Student: How does an antibody grip a sheet where exposed backbone and charged side chains lie among aromatic and aliphatic ones? That is the problem posed by this Immunity protein 35 domain-containing protein from Flavobacteriales.

The target is: MMITKEEAYHKIKSYLDKNINYSSIDSVDKIALTLKDEMAYPIAYGKYKGEKINYYAISYGEIWGMEERSMGILIHAKSGEILYIITPHGYLDIDEEE

The starting antibody Fv is: VH: QVQLQESGAGLVKPSETLSLTCGVAGGSVVNQFHSWIRQPPGKGLEWIGEINTVIKPNYNPSLKSRVTISVDTSKSQFSLKLSSVTAADTAVYYCARLELLSGSEAQIAYWGQGTLVTVSS VL: DIQMTQSPSILSASVGDRVTITCRASQSIGNKLAWYQQKPGKAPTLVIYDATNLLSGVPSRFSGTESGTEFTLTISSLQPDDFATYYCQQSYSSSITFGQGTKLEIK

Backbone model:
């Protein structure tokens, strides 16, 4: 029913490799699963804003000047659709197929 | 309308841990950025750090070894712990919430009223 | 750390004056600059975000500019409610830093 942590990691890493000049990515064992039934509040941004969904999230690094910024990326736990990127102070949309 | 309220002890002994909680009303604690900022009496603002529930917290490098910010989703609260305090940690402590005001970055839009914490023996 | 240097530290002015407060970043920060107003005994409030964008509800006499690493906050015709301390703040780094503040006081 849900995709595995390993499948989520693969999909996220494939997206990042193609689209983002990232400097590091956390290991697959650090992927966090959030279950919709345990969410107090819905998704805050993007296509699923206002909905409760099962999702995975993982952190990656991105070099800005002299600093490696900590970034997050979310993926739908059922469909495998990458949702959005969370930055230290905000959100970025996913640049996916039309 | 989002409202933030700091709570915790106003007096902390040197070498102990400063512990504050911020209650968040009228908005989600899990899908927004929340922050702690402090201001020593008569001085400027110092950012302590920020948290959301998706990625690891960001902390001020000068405080990072002593600071923990955490979220309690069941109580709609987030908290600050600052260990090994000295008189230099005496300040008004503000909790704050970032809101997305542009398409890319959130801004510190809501502030609590602030609470004075004094470090004294 | 990105240092934000404000000038002047204290600005004395009269109602009706045009005033400008300057903030300089120690490195390029793009438009990741905000301005806050703080009145005595109160929390800061956001005035300008992304260097030039006026927050909804803030009077149009406030404006912000960006040129390289130099940012300004201008009040075109100072009102009694505008006497306060002003802080700039960068968010380019994951570590947010504030300027030292500029106290705008009545002459």
């Amino acid at each position: 029913m849900m995709i595995t942590k390993e499948e989520a990691y693969h999909k996220i890493k494939s997206y990042l490799d193609k689209n983002i000049n990232y400097s590091s990515i956390d290991s697959v064992d650090k992927i966090a699963l959030t279950l919709k039934d345990e969410m107090a509040y819905p998704i805050a941004y993007g296509k699923y804003k206002g909905e409760k969904i099962n999702y995975y999230a993982i952190s990656y690094g991105e070099i800005w000047g002299m600093e490696e910024r900590s970034m997050g990326i979310l993926i739908h736990a059922k469909s495998g659709e990458i949702l959005y990127i969370i930055t230290p102070h905000g959100y970025l949309d996913i640049d996916e197929e039309e | 309308q989002v409202q933030l309220q700091e709570s915790g002890a106003g007096l902390v002994k040197p070498s102990e841990t400063l512990s504050l909680t911020c209650g968040v009303a009228g908005g989600s604690v899990v899908n927004q950025f929340h922050s702690w900022i402090r201001q020593p009496p008569g001085k400027g603002l110092e950012w302590i750090g920020e948290i959301n529930t998706v990625i690891k917290p960001n902390y001020n490098p000068s405080l990072k070894s002593r600071v923990t910010i955490s979220v309690d989703t069941s109580k709609s609260q987030f908290s600050l712990k600052l260990s090994s305090v000295t008189a230099a940690d005496t300040a008004v402590y503000y909790c704050a919430r970032l809101e997305l005001l542009s398409g890319s970055e959130a801004q510190i839009a809501y502030w609590g009223q602030g609470t004075l914490v004094t470090v004294s023996s | 750390d990105i240092q934000m240097t404000q000038s002047p530290s204290i600005l004395s002015a009269s109602v009706g004056d045009r005033v400008t407060i300057t903030c300089r970043a120690s490195q390029s920060i793009g438009n990741k600059l905000a301005w806050y107003q703080q009145k005595p005994g109160k929390a800061p409030t956001l005035v300008i975000y992304d260097a030039t964008n006026l927050l909804s509800g803030v009077p149009s006499r406030f404006s912000g500019t960006e040129s390289g690493t130099e940012f300004t906050l201008t009040i075109s015709s100072l009102q009694p409610d505008d006497f306060a301390t002003y802080y700039c703040q960068q968010s380019y780094s994951s570590s947010i830093t504030f300027g030292q503040g500029t106290k705008l006081e009545i002459k």

Tutor: It has to cover nonpolar surface while giving buried polar groups hydrogen-bond partners. Every structure and outcome here is predicted, and none comes from measurement. Numbering runs sequentially along each chain, without an antibody scheme. Each trial mutates the incumbent, the best design so far.

Student: What's the verdict on heavy-chain S28→M?

Tutor: Neutral: predicted binding is about the same. This CDR-H1 serine rests against target Y41, while methionine finds no lasting partner. Heavy-chain V29 and N31 take up contact with that tyrosine, which may compensate.

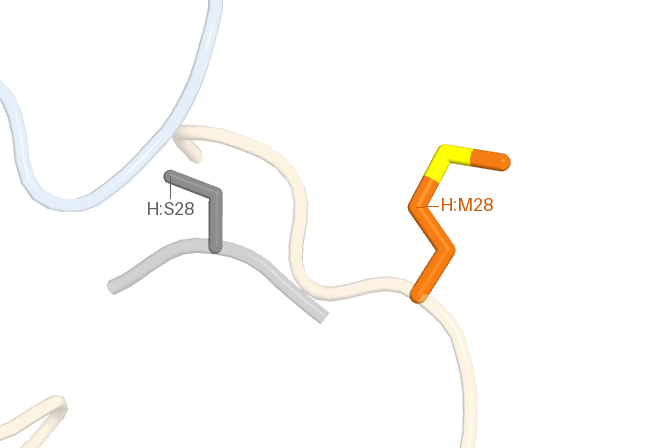
Heavy-chain S28→M, with the old binder overlaid on the new pose, the old side chain gray and the new orange; target residues, blue elsewhere, are too distant to appear. The close-ups each come from a single predicted structure, whose polar contacts are dashed; only those that persist from model to model count as bonds in the text.

Student: Does heavy-chain E50→W make a better binder than the incumbent?

Tutor: No, it's predicted to be poorer. The CDR-H2 glutamate hydrogen-bonds to target H89. Tryptophan instead bonds to the backbone of target P88 and lies against both residues, while light-chain S94 loses its backbone bond to target E67. The rigid ring may be awkward to accommodate.

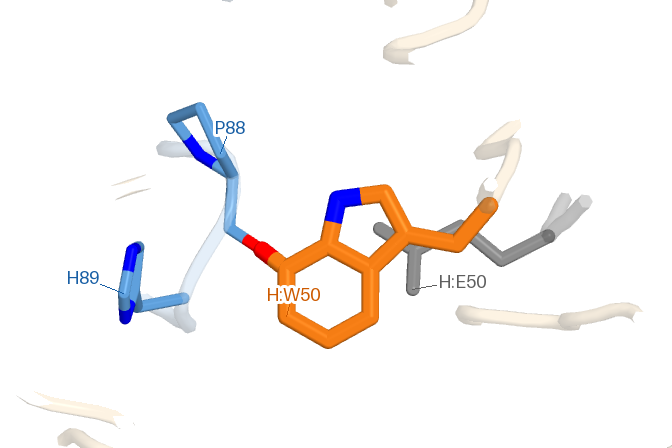
Heavy-chain E50→W beside target P88 and H89.

Student: Does heavy-chain E50→R leave the target bound more firmly?

Tutor: No, about as firmly in the model. Arginine also trades the bond to target H89 for one to the P88 backbone. That suggests tryptophan's trouble lies in its shape more than in the lost glutamate.

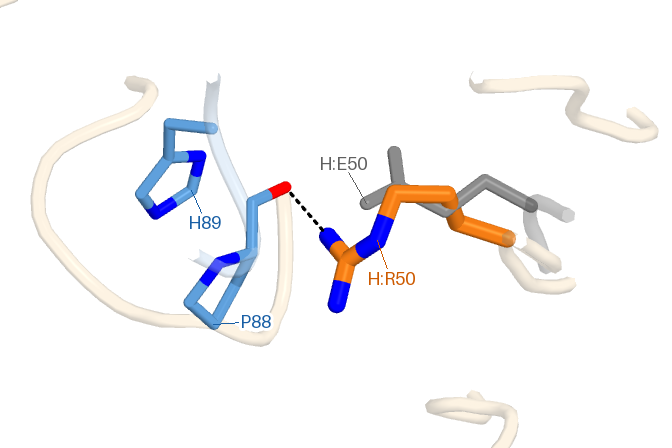
Heavy-chain E50→R beside target P88 and H89.

Student: What's the effect of light-chain Y92→V?

Tutor: Neutral, as computed. The CDR-L3 tyrosine leans on target W64, which valine scarcely reaches. Light-chain S94 loses its bonds to target E67, but heavy-chain N58 picks up target R69 and S70, perhaps balancing that.

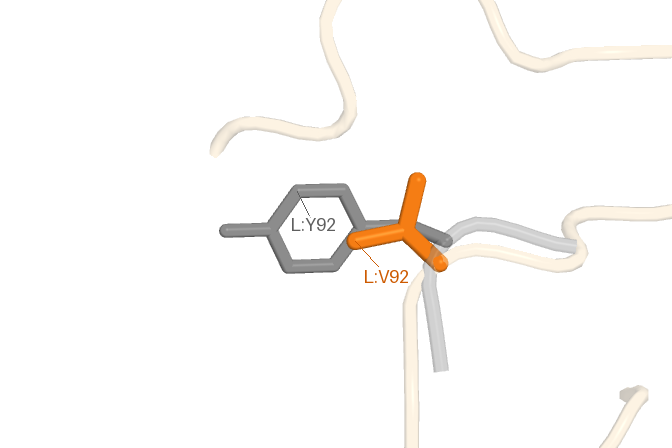
Light-chain Y92→V, with the old binder overlaid on the new pose and no target residue near enough to draw.

Student: If we introduce heavy-chain K56→N, should the binder improve?

Tutor: No, expect no meaningful change. The CDR-H2 lysine forms a salt bridge with target D26, and asparagine makes no persistent contact. Such a bridge may earn little more than it costs to strip water from its charges.

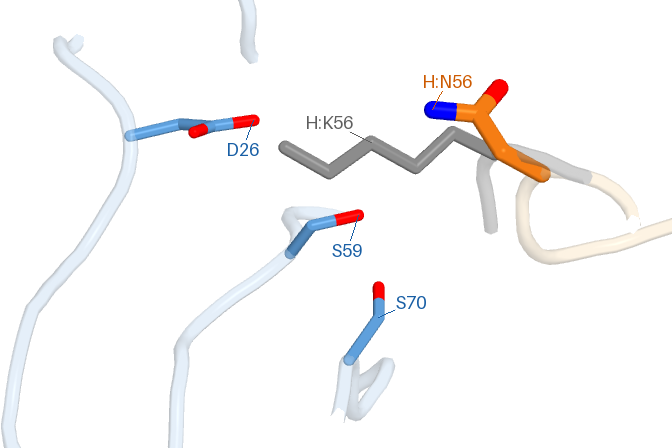
Heavy-chain K56→N with target D26, S59 and S70.

Student: What happens to binding with light-chain S93→R?

Tutor: It's predicted to stay put. This CDR-L3 position gives up a hydrogen bond to target E67 and settles against target W64, possibly an even exchange. Its backbone bond to target H89 survives.

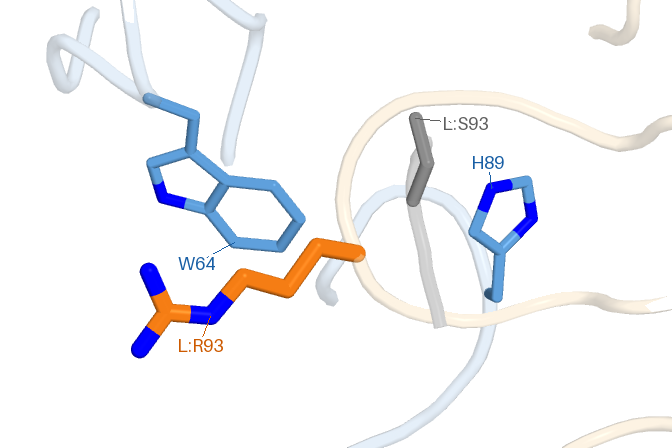
Light-chain S93→R with target W64 and H89, the old binder overlaid on the new pose.

Student: What's the verdict on heavy-chain L100→F?

Tutor: Unfavourable, with weaker predicted binding. The CDR-H3 leucine touches both Y45 and Y91 of the target. Phenylalanine keeps Y91 but swaps Y45 for G90, so the branched side chain seems better shaped to span the two tyrosines.

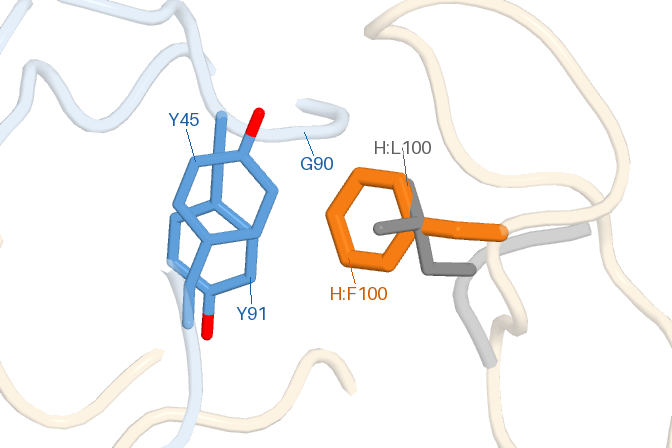
Heavy-chain L100→F with target Y45, G90 and Y91.

Student: Is the heavy-chain A106→Y version a better binder?

Tutor: No, it's modelled as poorer. This CDR-H3 alanine bonds backbone to backbone with target H89. Tyrosine covers target H89, G90 and Y91, but that bond disappears, as does the one between heavy-chain S104 and target Y91. Its bulk probably pushes the backbones apart.

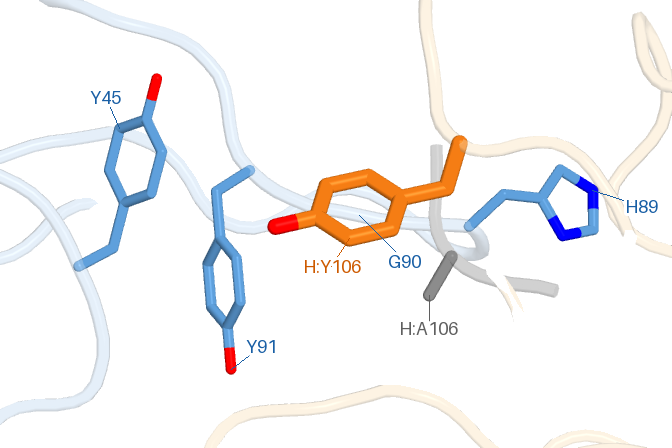
Heavy-chain A106→Y with target Y45, H89, G90 and Y91.

Student: Does light-chain S94→T hold the target more firmly?

Tutor: Yes, far more firmly by prediction, and it becomes the incumbent. The CDR-L3 serine makes two hydrogen bonds to target E67 and touches P88. Threonine keeps the proline contact and, in place of those bonds, links its backbone to target H89. Its branching may steady the loop, though the contacts alone don't explain so large a gain.

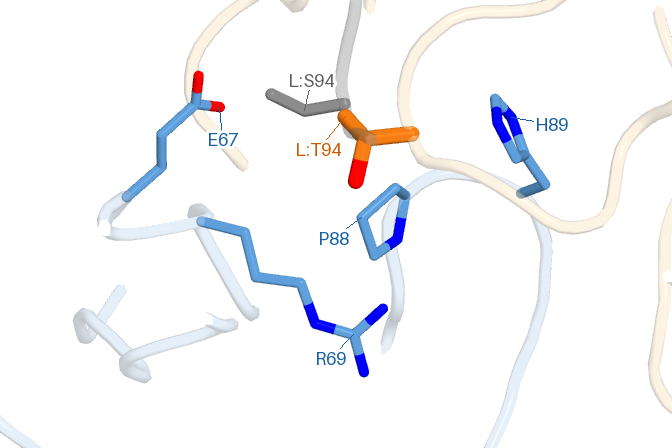
Light-chain S94→T with target E67, R69, P88 and H89.

Student: What's the effect of light-chain S93→N?

Tutor: Positive for predicted binding, so it's carried forward. In this background, serine and asparagine both make just the backbone bond to target H89. Light-chain T94 gains contact with target R69, so the benefit may be indirect.

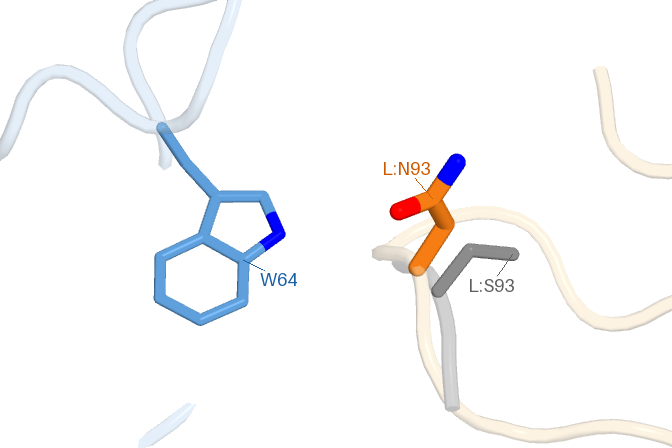
Light-chain S93→N with target W64.

Student: Should we expect improvement from heavy-chain G103→N?

Tutor: No, expect a decline. Either residue only grazes target Y45, but neighbouring heavy-chain S104 loses its side-chain bond to the backbone of target Y91. Glycine may permit a CDR-H3 shape that positions that serine.

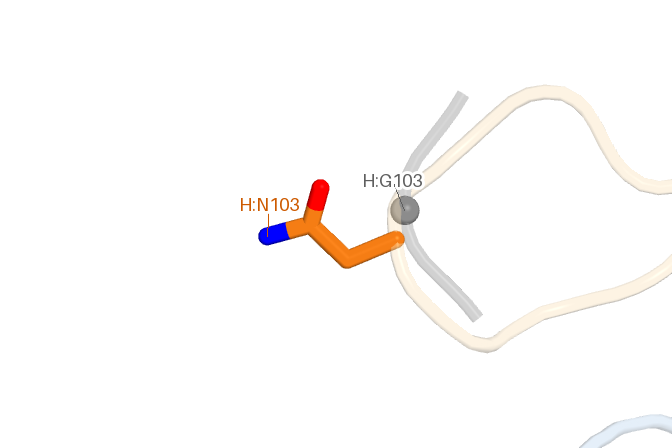
Heavy-chain G103→N, with no target residue near enough to draw.

Student: What happens to binding with light-chain Y92→W?

Tutor: It goes down in the prediction. Despite its size, tryptophan hardly meets target W64, where tyrosine sits, and heavy-chain F33 loses target T87. Valine gives up the W64 contact without penalty in the earlier background, so the cost may come from fitting a larger ring.

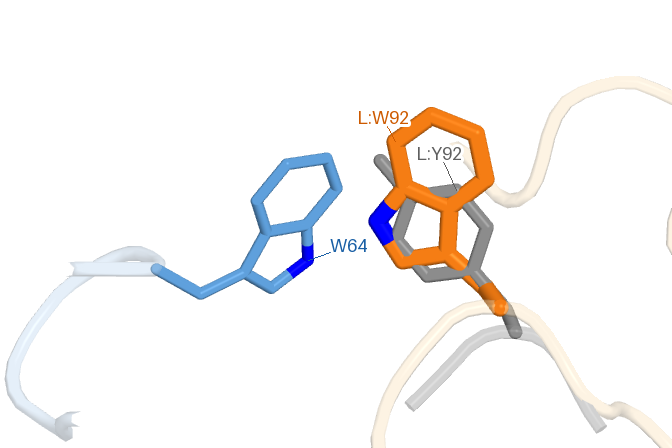
Light-chain Y92→W with target W64.

Student: What's the verdict on heavy-chain E105→N?

Tutor: Neutral, with computed binding essentially unchanged. The CDR-H3 glutamate lies against target H89, whereas asparagine only brushes H89 and G90. Heavy-chain E50 gains contacts with that histidine, perhaps offsetting this and some lost packing by heavy-chain F33.

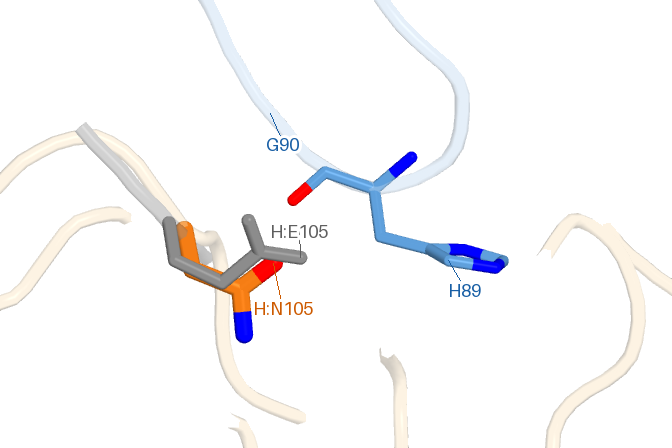
Heavy-chain E105→N with target H89 and G90.

Student: Does heavy-chain S104→T give a better binder than the incumbent?

Tutor: Yes, it's predicted to bind better, and it becomes the incumbent. Threonine retains both of this CDR-H3 serine's hydrogen bonds to the backbone of target Y91, while losing contact with target Y45. No new contact explains the gain; branching may favour the bonded conformation.

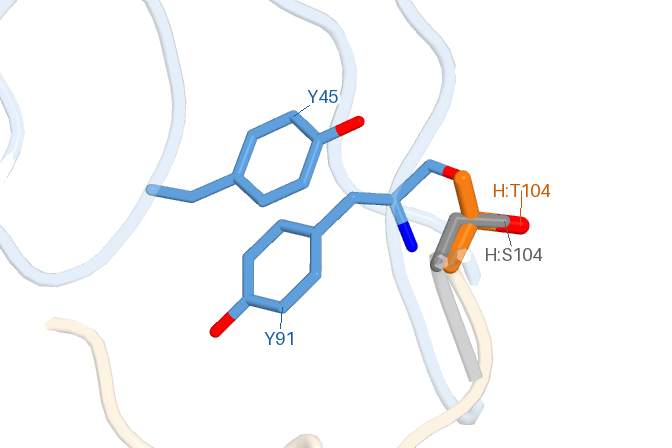
Heavy-chain S104→T with target Y45 and Y91.

Student: Is the target bound more firmly with heavy-chain V54→F?

Tutor: No, less firmly in the model. The CDR-H2 valine nestles against target A57, G72 and I86. Phenylalanine exchanges G72 for target Y55, and heavy-chain I55 loses target P88. The ring may be too large for this patch.

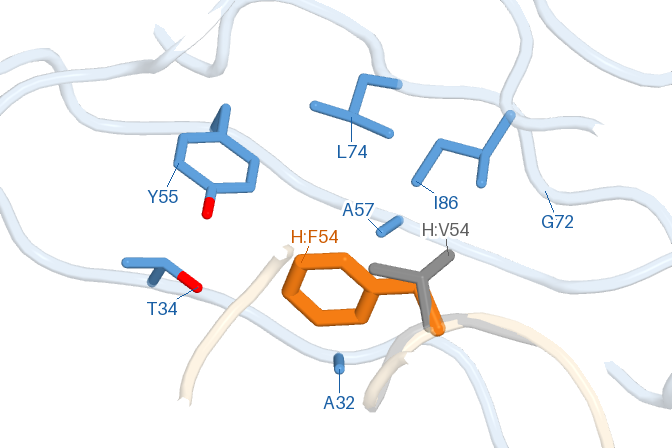
Heavy-chain V54→F with target residues including Y55, A57, G72 and I86.

Student: What does heavy-chain E105→Q do to binding?

Tutor: Neutral, by prediction. In this incumbent the glutamate only skims target H89 and G90, and glutamine does likewise. As with asparagine, removing the charge seems to matter little.

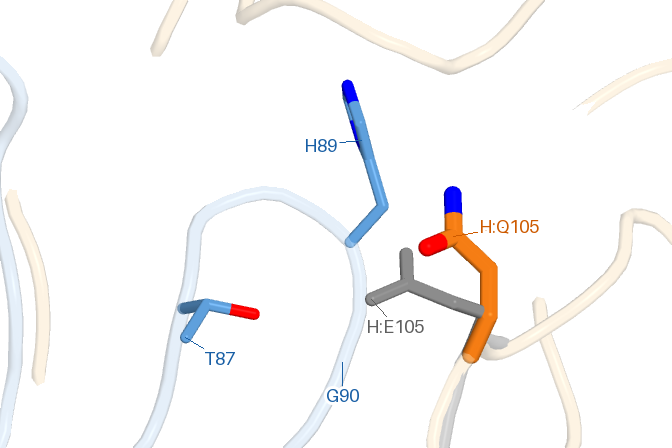
Heavy-chain E105→Q with target T87, H89 and G90.

Student: Which design comes out best overall?

Tutor: The one carrying light-chain S93→N/S94→T and heavy-chain S104→T. It's predicted to bind far better than the start, with a confidently modelled interface. Here light-chain T94 hydrogen-bonds to both E67 and H89 of the target.

Its sequence is: VH: QVQLQESGAGLVKPSETLSLTCGVAGGSVVNQFHSWIRQPPGKGLEWIGEINTVIKPNYNPSLKSRVTISVDTSKSQFSLKLSSVTAADTAVYYCARLELLSGTEAQIAYWGQGTLVTVSS VL: DIQMTQSPSILSASVGDRVTITCRASQSIGNKLAWYQQKPGKAPTLVIYDATNLLSGVPSRFSGTESGTEFTLTISSLQPDDFATYYCQQSYNTSITFGQGTKLEIK

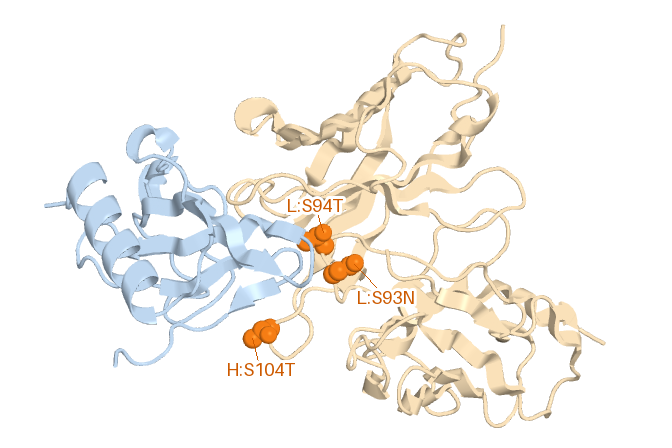
The whole final complex, with the target pale blue, the binder pale orange and side chains that differ from the start as orange spheres.

Student: So what does this target want from a binder?

Tutor: The predictions favour a close fit around target I86 through Y91. Heavy-chain F33 lays an aromatic ring over that stretch, aliphatic heavy-chain V54 and I55 cover target I86, and heavy-chain L100 spans target Y45 and Y91. Heavy-chain F33 and I55 are never varied, so their roles rest on contacts alone.

For hydrogen bonding to the target's backbone, they favour threonine at heavy-chain 104 and a small alanine at 106, supported by glycine at 103. In the light chain they favour threonine at 94 most strongly, with asparagine at 93. The charges at heavy-chain 50, 56 and 105 each look replaceable. What they disfavour is added aromatic bulk at heavy-chain 50, 54, 100 and 106, or light-chain 92.